# What one bacterial SCP2 domain asks of a nanobody

The nanobody in this series covers a mostly greasy patch on its target, a bacterial SCP2 sterol-binding domain-containing protein. Leucines, methionines and an alanine from the helices form the middle, with glycines at a turn. Around them sit charged and polar residues: Lys75, Arg80, Asp82, Lys91 and Gln105. SCP2-type domains are known for binding sterols and other lipids.

Every structure and binding effect here is computed, not measured, and would need experiments to confirm it.

Target sequence: MAEGELSPQEIMDRIPAAFQPEKAQGVTAIFQWDISGPTGGHWYVEIKDGTCEVHDGDAASPNITLTLGDENFVKLLSGRLDGTMAFMTGKLKIKGDMGLAMKLQQLFRISA

Starting nanobody: QVQLQESGGGLVQPGGSLRLSCSASGSISSISILGWYRQALGKQRELVANINSDGDTDYIDSVKGRFTISRDNAKNMVYLQMNSLKPEDTAVYFCNARPRGRIFFSDEYDYWGQGTQVTVSS

Co-folded model of the target and the binder:
């Protein structure tokens, strides 16, 4: 475990508290996160008009699927990996609605 | 605040080398990612290379193996060593700094330098 870093599970546990309902007006979306590696897993984040829930496993019909390794996921969510660079270099694979990927910064508040 | 100023651009023949420097006013310890972008005439600005606070580096495929990004925190400097330059590397190169707390795809509050011209031509 990296020093002082949250694991993917710990990050997912904190997603609902990081959610900004005031920035999610009119947003209904399911974000599938497929995280590989020893601390990885599958989770989906469901946003319905101002609420946010995180579930283990695979959604039946996600609007977008984000696939990356566990170390890269932790870096991405801690601001140490640029999302555009990760996508362009193949570290982050995105299937589905790319516009939803671009909304992630607005939907969640990440403390430094 | 962080202000960025690039230097080291110029005219070079294909196969040549240039080293770009970017100086920051203020402390870059509040910056999570430092990087270089470039914009060729008539094209959108594109990410070239970046380096995070842990020293991890990333490069787009077209420059990997030819360009090296590095930083010197004591001097508030970031560098881009460009080797084996090609005509398609001709662009204005911009230094970029992303504040802590900015993640995913947004560069909304990044700091940008003014750019330095790199021209690769015989």
């Amino acid at each position: 475990m990296a020093e002082g870093e949250l694991s993917p599970q710990e990050i997912m546990d904190r997603i609902p508290a990081a959610f900004q309902p005031e920035k999610a007006q009119g947003v209904t979306a399911i974000f599938q996160w497929d995280i590989s590696g020893p601390t990885g897993g599958h989770w989906y984040v469901e946003i319905k008009d101002g609420t946010c829930e995180v579930h283990d496993g695979d959604a039946a019909s996600p609007n977008i699927t984000l696939t990356l390794g566990d170390e890269n996921f932790v870096k991405l969510l801690s601001g140490r990996l640029d999302g555009t660079m990760a996508f362009m270099t193949g570290k982050l694979k995105i299937k589905g609605d790319m516009g939803l990927a671009m909304k992630l910064q607005q939907l969640f508040r990440i403390s430094a | 605040q962080v202000q960025l100023q690039e230097s080291g651009g110029g005219l070079v023949q294909p196969g040549g080398s240039l080293r770009l420097s970017c100086s920051a006013s203020g402390s870059i310890s509040s910056i999570s990612i430092l990087g270089w972008y470039r914009q060729a005439l008539g094209k959108q600005r594109e990410l070239v290379a970046n380096i995070n606070s842990d020293g991890d580096t990333d490069y787009i495929d077209s420059v990997k193996g030819r360009f090296t990004i590095s930083r010197d925190n004591a001097k508030n400097m970031v560098y881009l060593q460009m080797n084996s330059l090609k005509p398609e590397d001709t662009a204005v190169y911009f230094c970029n700094a992303r504040p802590r707390g900015r993640i995913f795809f947004s560069d909304e509050y990044d700091y940008w330098g003014q750019g330095t011209q790199v021209t690769v031509s015989s």

Residues are numbered straight along each chain, not by an antibody scheme. In the starting model, CDR1 touches the Gly79 to Asp82 turn, CDR2 places acidic residues near Lys75, Arg80 and Lys91, and CDR3 lays Ile103, Phe104 and Phe105 on the greasy middle. Each step edits the parent sequence, meaning the best design so far.

## 1. S53R, R102G and D107G

Q: In the parent sequence, Ser53 (CDR2) and Asp107 (CDR3) have no steady target contact, and Arg102 (CDR3) only grazes target Gln105. With S53R, R102G and D107G, is predicted binding tightened or loosened?

A: Loosened, by the look of the model, so the parent sequence stays. Arg53 and Gly102 make only glancing contacts, and Gly107 makes none that lasts. Nearby, Phe104 loses its backbone hydrogen bond with target Gly83. Two added glycines may make CDR3 floppier, but the edits can't be separated.

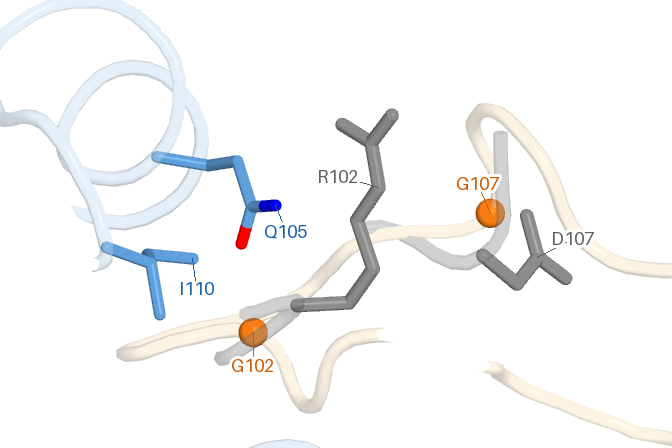
Close-up of R102G and D107G, with the old side chains gray, the new ones orange and target residues Gln105 and Ile110 blue. Here and below, any dashes link polar atoms that lie close in one sampled model; the text counts only contacts that most of the models share.

## 2. S53G and Y59S

Q: Ser53 still has no steady contact, and Tyr59, also in CDR2, brushes target Met85 and Thr89. Should I expect S53G and Y59S to leave predicted binding intact, or change it?

A: Leave it about intact; the parent sequence is kept. Gly53 remains without a steady contact, and Ser59 grazes the same two residues. Little was at stake at either position, which probably explains the flat result.

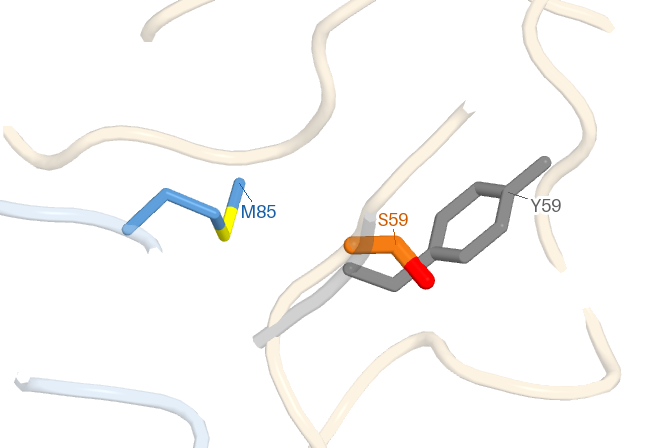
Close-up of Y59S beside target Met85.

## 3. Y59L, R102Y and I103L

Q: Tyr59 and Arg102 make only light contacts, while Ile103 (CDR3) packs against target Leu77, Gly79 and Ile110. Sort Y59L, R102Y and I103L into one of three bins: stronger, weaker or unchanged predicted binding.

A: Weaker, and the edits are dropped. Tyr102 and Leu103 actually gain contacts, including backbone hydrogen bonds to Asp82 and Gln105 respectively. But the whole pose shifts, and Phe105 loses its packing on Gly83. The new contacts may not repay what the shift costs.

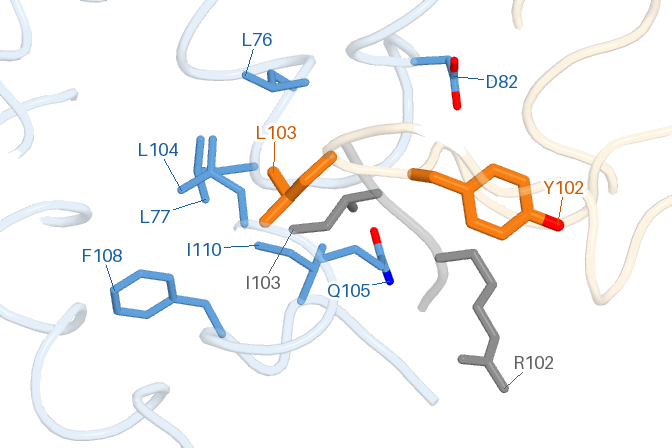
Close-up of R102Y and I103L, with target residues Leu76, Leu77, Asp82, Leu104, Gln105, Phe108 and Ile110.

## 4. N50Y and R100S

Q: Asn50 (CDR2) lightly touches target Asp82 and Met85; Arg100 (CDR3) grazes Ala112. What's the effect of N50Y and R100S on predicted binding?

A: Negative, and by a large margin. The parent sequence holds. The model no longer settles on a trustworthy pose, so no new contacts can be read. Tyr is much bulkier than Asn and may not fit at position 50, though R100S changes at the same time.

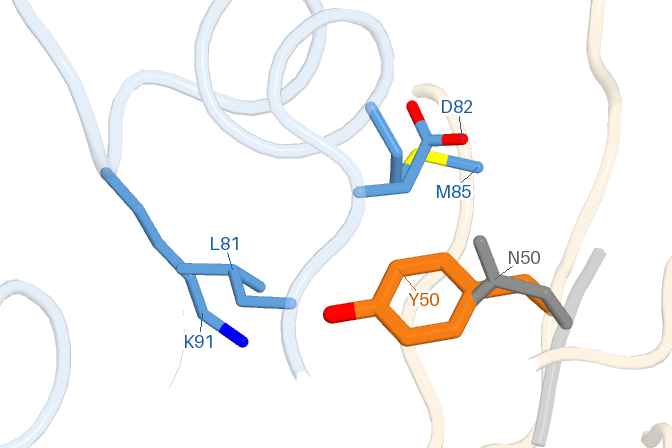
Close-up of N50Y, with target residues Leu81, Asp82, Met85 and Lys91.

## 5. D56E and S106G

Q: Asp56 (CDR2) forms a salt bridge with target Lys75, and Ser106 (CDR3) packs against Gln105. With D56E and S106G, is predicted binding tightened or loosened?

A: Tightened, by a wide margin in the model. Both edits carry forward into a new parent sequence. Glu56 keeps the salt bridge, as its matching charge allows, while Gly106 touches the target only lightly. Elsewhere Ile33, Arg100 and Arg102 gain packing. These contacts don't show which edit matters more.

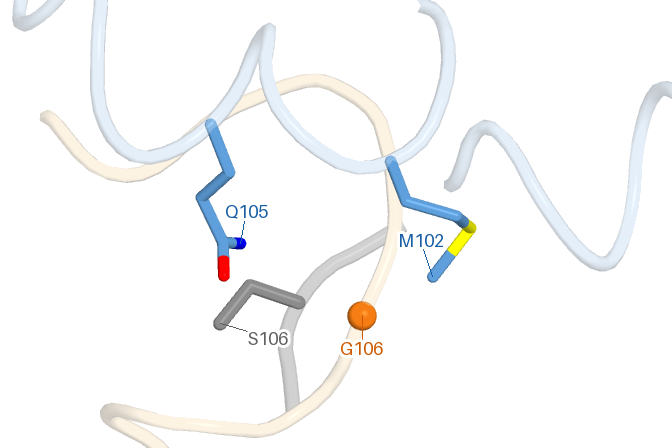
Close-up of S106G, with target residues Met102 and Gln105.

## 6. D58S and F104M

Q: Asp58 (CDR2) packs on target Met85 and pairs with Lys91. Phe104 (CDR3) now lies across a broad patch including Trp33, Leu76, Leu77, Leu104 and Phe108. Should I expect D58S and F104M to leave predicted binding intact, or change it?

A: Change it, much for the worse; the parent sequence stands. Ser58 still packs on Met85 but, being uncharged, can't keep the salt bridge. Met104 holds the backbone hydrogen bond with Gly83 but packs only on Gly79. Either loss could contribute.

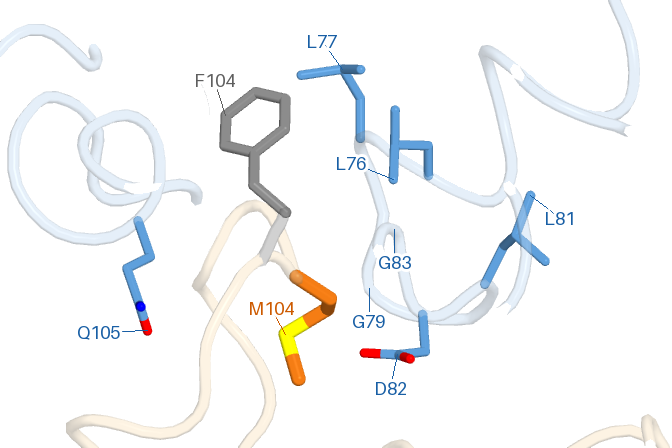
Close-up of F104M, with target residues Leu76, Leu77, Gly79, Leu81, Asp82, Gly83 and Gln105.

## 7. D54K and R100Y

Q: Asp54 (CDR2) forms a salt bridge with target Arg80, and Arg100 packs on Ala112. Sort D54K and R100Y into one of three bins: stronger, weaker or unchanged predicted binding.

A: Weaker, by a lot, so neither edit is kept. Lys54 puts a positive charge beside Arg80, a likely source of repulsion, even though Glu56 now pairs with that arginine. Tyr100 merely skims Ser78.

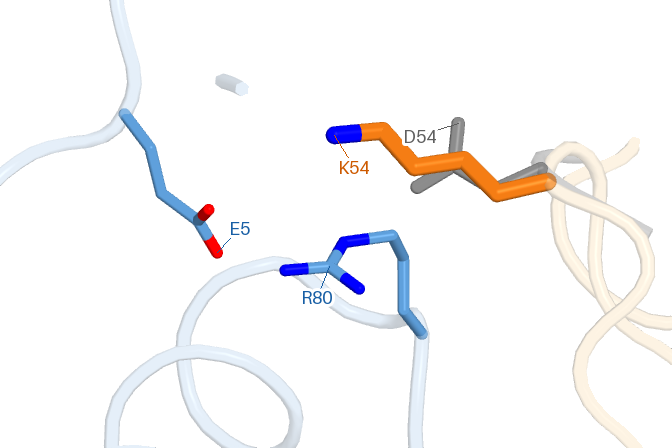
Close-up of D54K, with target residues Glu5 and Arg80.

## 8. R98K, F104V and Y109L

Q: Three CDR3 residues change. Arg98 forms a salt bridge with target Asp82, Phe104 spans its broad greasy patch, and Tyr109 packs on Gln105. What's the effect of R98K, F104V and Y109L on predicted binding?

A: Positive, and all three edits join the parent sequence. Lys98 keeps the salt bridge, and Leu109 still packs on Gln105. Val104 gives up the broad patch for Gly79 and Asp82 but keeps its backbone bond with Gly83. Asn50 also gains a hydrogen bond to Asp82. The contacts don't say which edit helps.

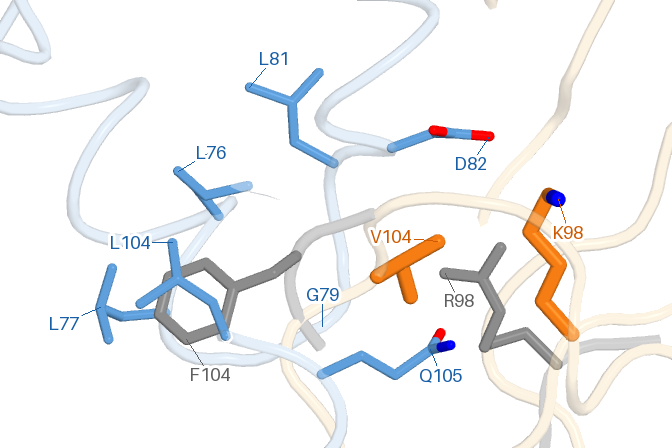
Close-up of R98K and F104V, with target residues Leu76, Leu77, Gly79, Leu81, Asp82, Leu104 and Gln105.

## 9. S32I and D107P

Q: Ser32 (CDR1) hydrogen-bonds to the backbone of target Gly79, while Asp107 (CDR3) has no steady contact. With S32I and D107P, is predicted binding tightened or loosened?

A: Tightened again, according to the model, and both edits are carried forward. Ile32 trades the hydrogen bond for packing on Gly79 and Arg80. Pro107 still touches nothing steadily; it may stiffen the loop, as proline often does. The two effects remain tangled.

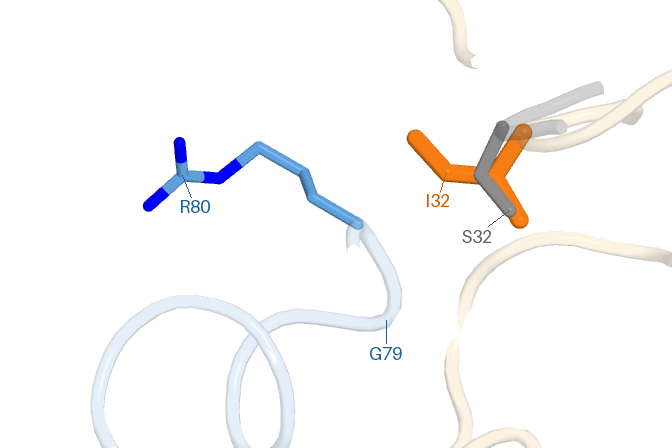
Close-up of S32I, with target residues Gly79 and Arg80.

## 10. D54Y and R102K

Q: Asp54 still pairs with target Arg80, and Arg102 now hydrogen-bonds to Gln105 and packs on it. Should I expect D54Y and R102K to leave predicted binding intact, or change it?

A: Change it, sharply for the worse; the parent sequence remains. Tyr54 packs on Arg80 but has no charge to pair with it. Lys102, though also positive, loses the hydrogen bond and only grazes its neighbors. Both losses may count.

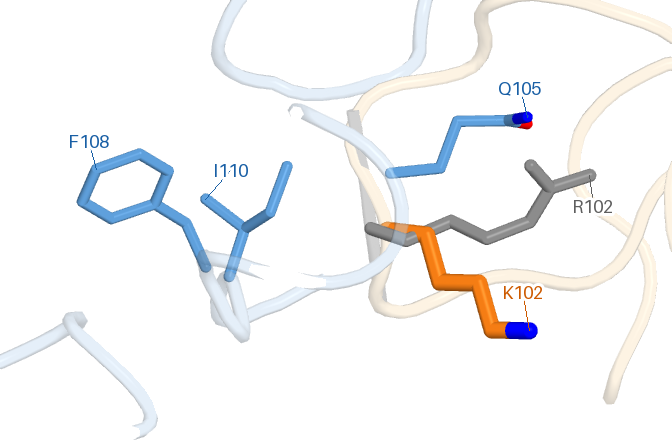
Close-up of R102K, with target residues Gln105, Phe108 and Ile110.

## 11. N52W, E56Y and G101I

Q: Asn52 (CDR2) hydrogen-bonds to the backbone of target Arg80, Glu56 pairs with Lys75, and Gly101 (CDR3) shares a backbone hydrogen bond with Ile110. Sort N52W, E56Y and G101I into one of three bins: stronger, weaker or unchanged predicted binding.

A: Much weaker, and the edits are set aside. No reliable pose emerges, so the new contacts are unknown. Three larger side chains arrive together, and crowding is a plausible cause.

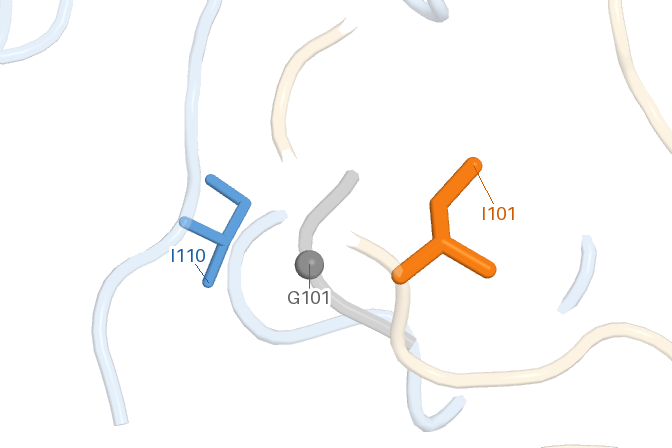
Close-up of G101I near target Ile110, with the variant laid onto the earlier design's pose.

## 12. E56D, D58Y and R102Q

Q: Glu56 pairs with target Lys75, Asp58 pairs with Lys91 and packs on Met85, and Arg102 holds Gln105. What's the effect of E56D, D58Y and R102Q on predicted binding?

A: Negative, and strongly so. The parent sequence is unchanged. Again the model offers no dependable pose. D58Y and R102Q each remove a charge, which may hurt, but nothing here isolates either one.

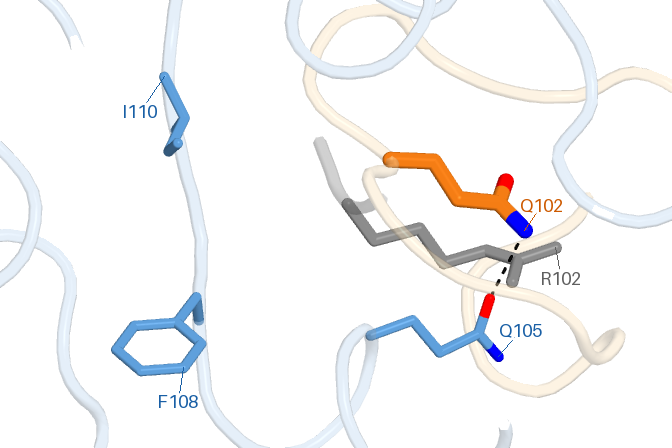
Close-up of R102Q, with target residues Gln105, Phe108 and Ile110.

## 13. E56D, V104N and F105G

Q: Glu56 pairs with target Lys75. Val104 packs on Gly79 and Asp82, and Phe105 (CDR3) fills a greasy pocket formed by Leu92, Ile94, Ala101, Met102 and neighbors. With E56D, V104N and F105G, is predicted binding tightened or loosened?

A: Loosened badly in the model, so nothing carries over. Asp56 keeps its salt bridge, but Asn104 and Gly105 touch the target only in passing, and the pose shifts. Losing Phe105's large greasy side chain is a likely part of the damage.

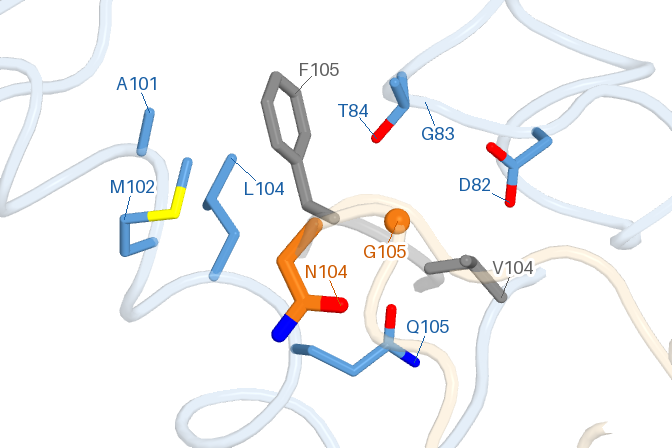
Close-up of V104N and F105G, with target residues Asp82, Gly83, Thr84, Ala101, Met102, Leu104 and Gln105.

## 14. I32S and V104L

Q: Ile32 packs on target Gly79 and Arg80; Val104 packs on Gly79 and Asp82. Should I expect I32S and V104L to leave predicted binding intact, or change it?

A: Change it, greatly for the worse; the parent sequence survives. Ser32 regains its hydrogen bond to Gly79. The binder's Leu104 turns to target Leu76 and Leu104, and Asn50 loses its bond to Asp82. The contacts alone don't explain so large a drop.

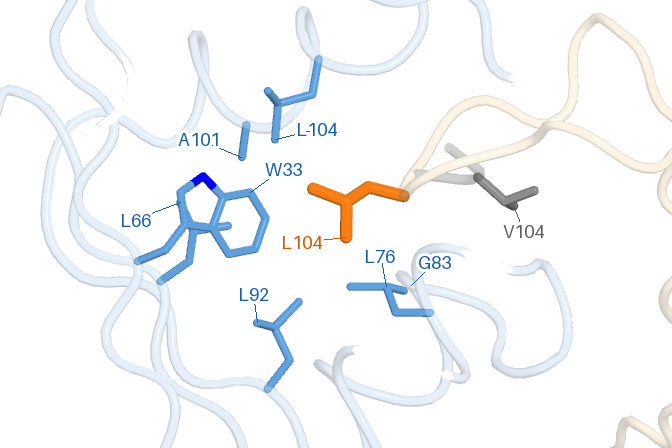
Close-up of V104L, with target residues Trp33, Leu66, Leu76, Gly83, Leu92, Ala101 and Leu104.

## 15. V104L and G106S

Q: Val104 is as before, and Gly106 makes a backbone hydrogen bond to target Gln105. Sort V104L and G106S into one of three bins: stronger, weaker or unchanged predicted binding.

A: Weaker, by a large step, and both edits are left behind. The binder's Leu104 packs on more greasy residues, and Ser106 both bonds to and packs on Gln105. Yet Asn50 and Arg102 lose hydrogen bonds. The larger side chains may disturb their neighbors.

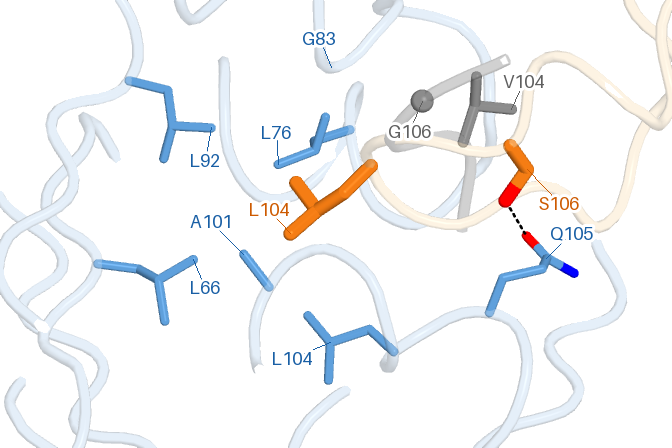
Close-up of V104L and G106S, with target residues Leu66, Leu76, Gly83, Leu92, Ala101, Leu104 and Gln105.

## 16. E56D and V104F

Q: Glu56 pairs with target Lys75, and Val104 sits by Gly79 and Asp82 with its backbone bonded to Gly83. What's the effect of E56D and V104F on predicted binding?

A: Negative, again by a wide margin; the parent sequence is retained. Asp56 keeps the salt bridge. Phe104 reaches greasy residues including Leu66, Leu92 and Ile94, but the Gly83 bond disappears, as do those from Asn50 and Arg102. More greasy contact seemingly doesn't make up for them.

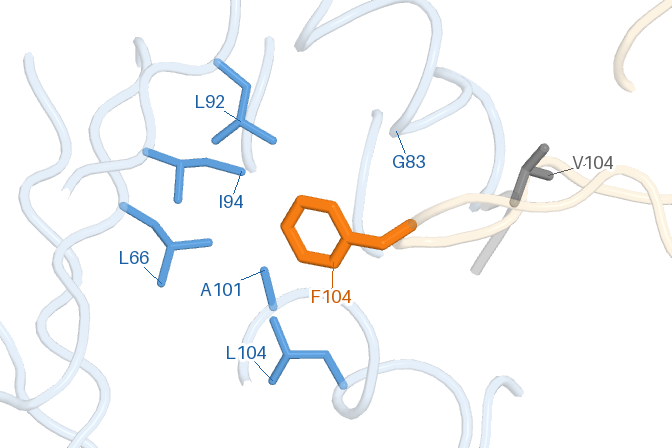
Close-up of V104F, with the old binder laid onto the new pose and target residues Leu66, Gly83, Leu92, Ile94, Ala101 and Leu104.

## 17. E56W, K98V and G106Y

Q: Glu56 pairs with target Lys75, Lys98 with Asp82, and Gly106 bonds to Gln105 through its backbone. With E56W, K98V and G106Y, is predicted binding tightened or loosened?

A: Loosened heavily, on the model's evidence, and the parent sequence stays put. No believable pose appears. Two charged partners vanish at once and Tyr replaces the smallest residue, so there are several possible causes.

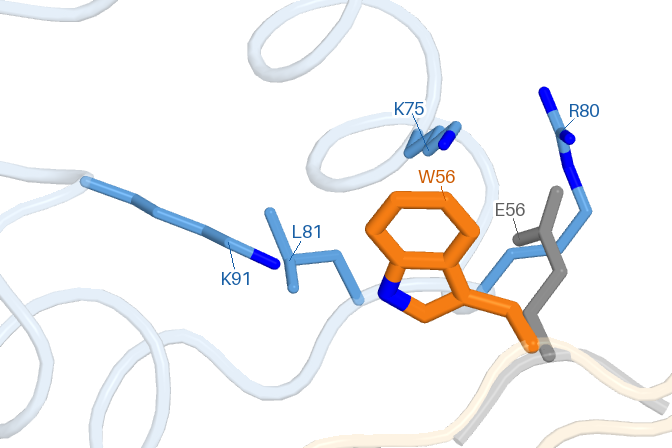
Close-up of E56W, with the variant laid onto the earlier design's pose and target residues Lys75, Arg80, Leu81 and Lys91.

## What this target wants from a binder

The best design overall is the parent sequence left by step 9, predicted to bind far better than the start. It carries S32I, D56E, R98K, F104V, S106G, D107P and Y109L.

Final nanobody: QVQLQESGGGLVQPGGSLRLSCSASGSISSIIILGWYRQALGKQRELVANINSDGETDYIDSVKGRFTISRDNAKNMVYLQMNSLKPEDTAVYFCNAKPRGRIVFGPELDYWGQGTQVTVSS

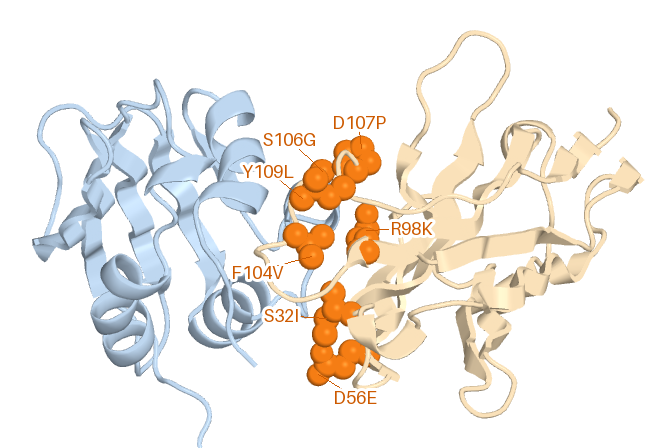
The whole final complex, with the target pale blue, the binder pale orange and the side chains that differ from the start shown as orange spheres.

The predictions favor matching charges around the rim: acids at 54, 56 and 58 facing the target's Arg80, Lys75 and Lys91, and a base at 98 facing Asp82. Every step that removes one of these charges scores as a large loss, always alongside other edits. At 56, Asp and Glu both make the salt bridge, so the preference between them is unsettled.

In CDR3, they favor Phe105 in the greasy pocket and Ile103 beside it. Position 104 does best as Val in the final setting; Asn, Leu and Phe all appear in losing steps there, though never alone. Gly106 looks preferable to Ser or Tyr, and Arg102 to the four replacements tried. In CDR1, Ile32 looks better than Ser, with the same caution.

Avoid positive charge at 54, and be wary of bulk at 50, 52, 101 and 106. Positions 53 and 59 tolerate small residues and offer little to gain. Above all, more contacts don't guarantee a better prediction: several losing steps add packing while disturbing hydrogen bonds nearby.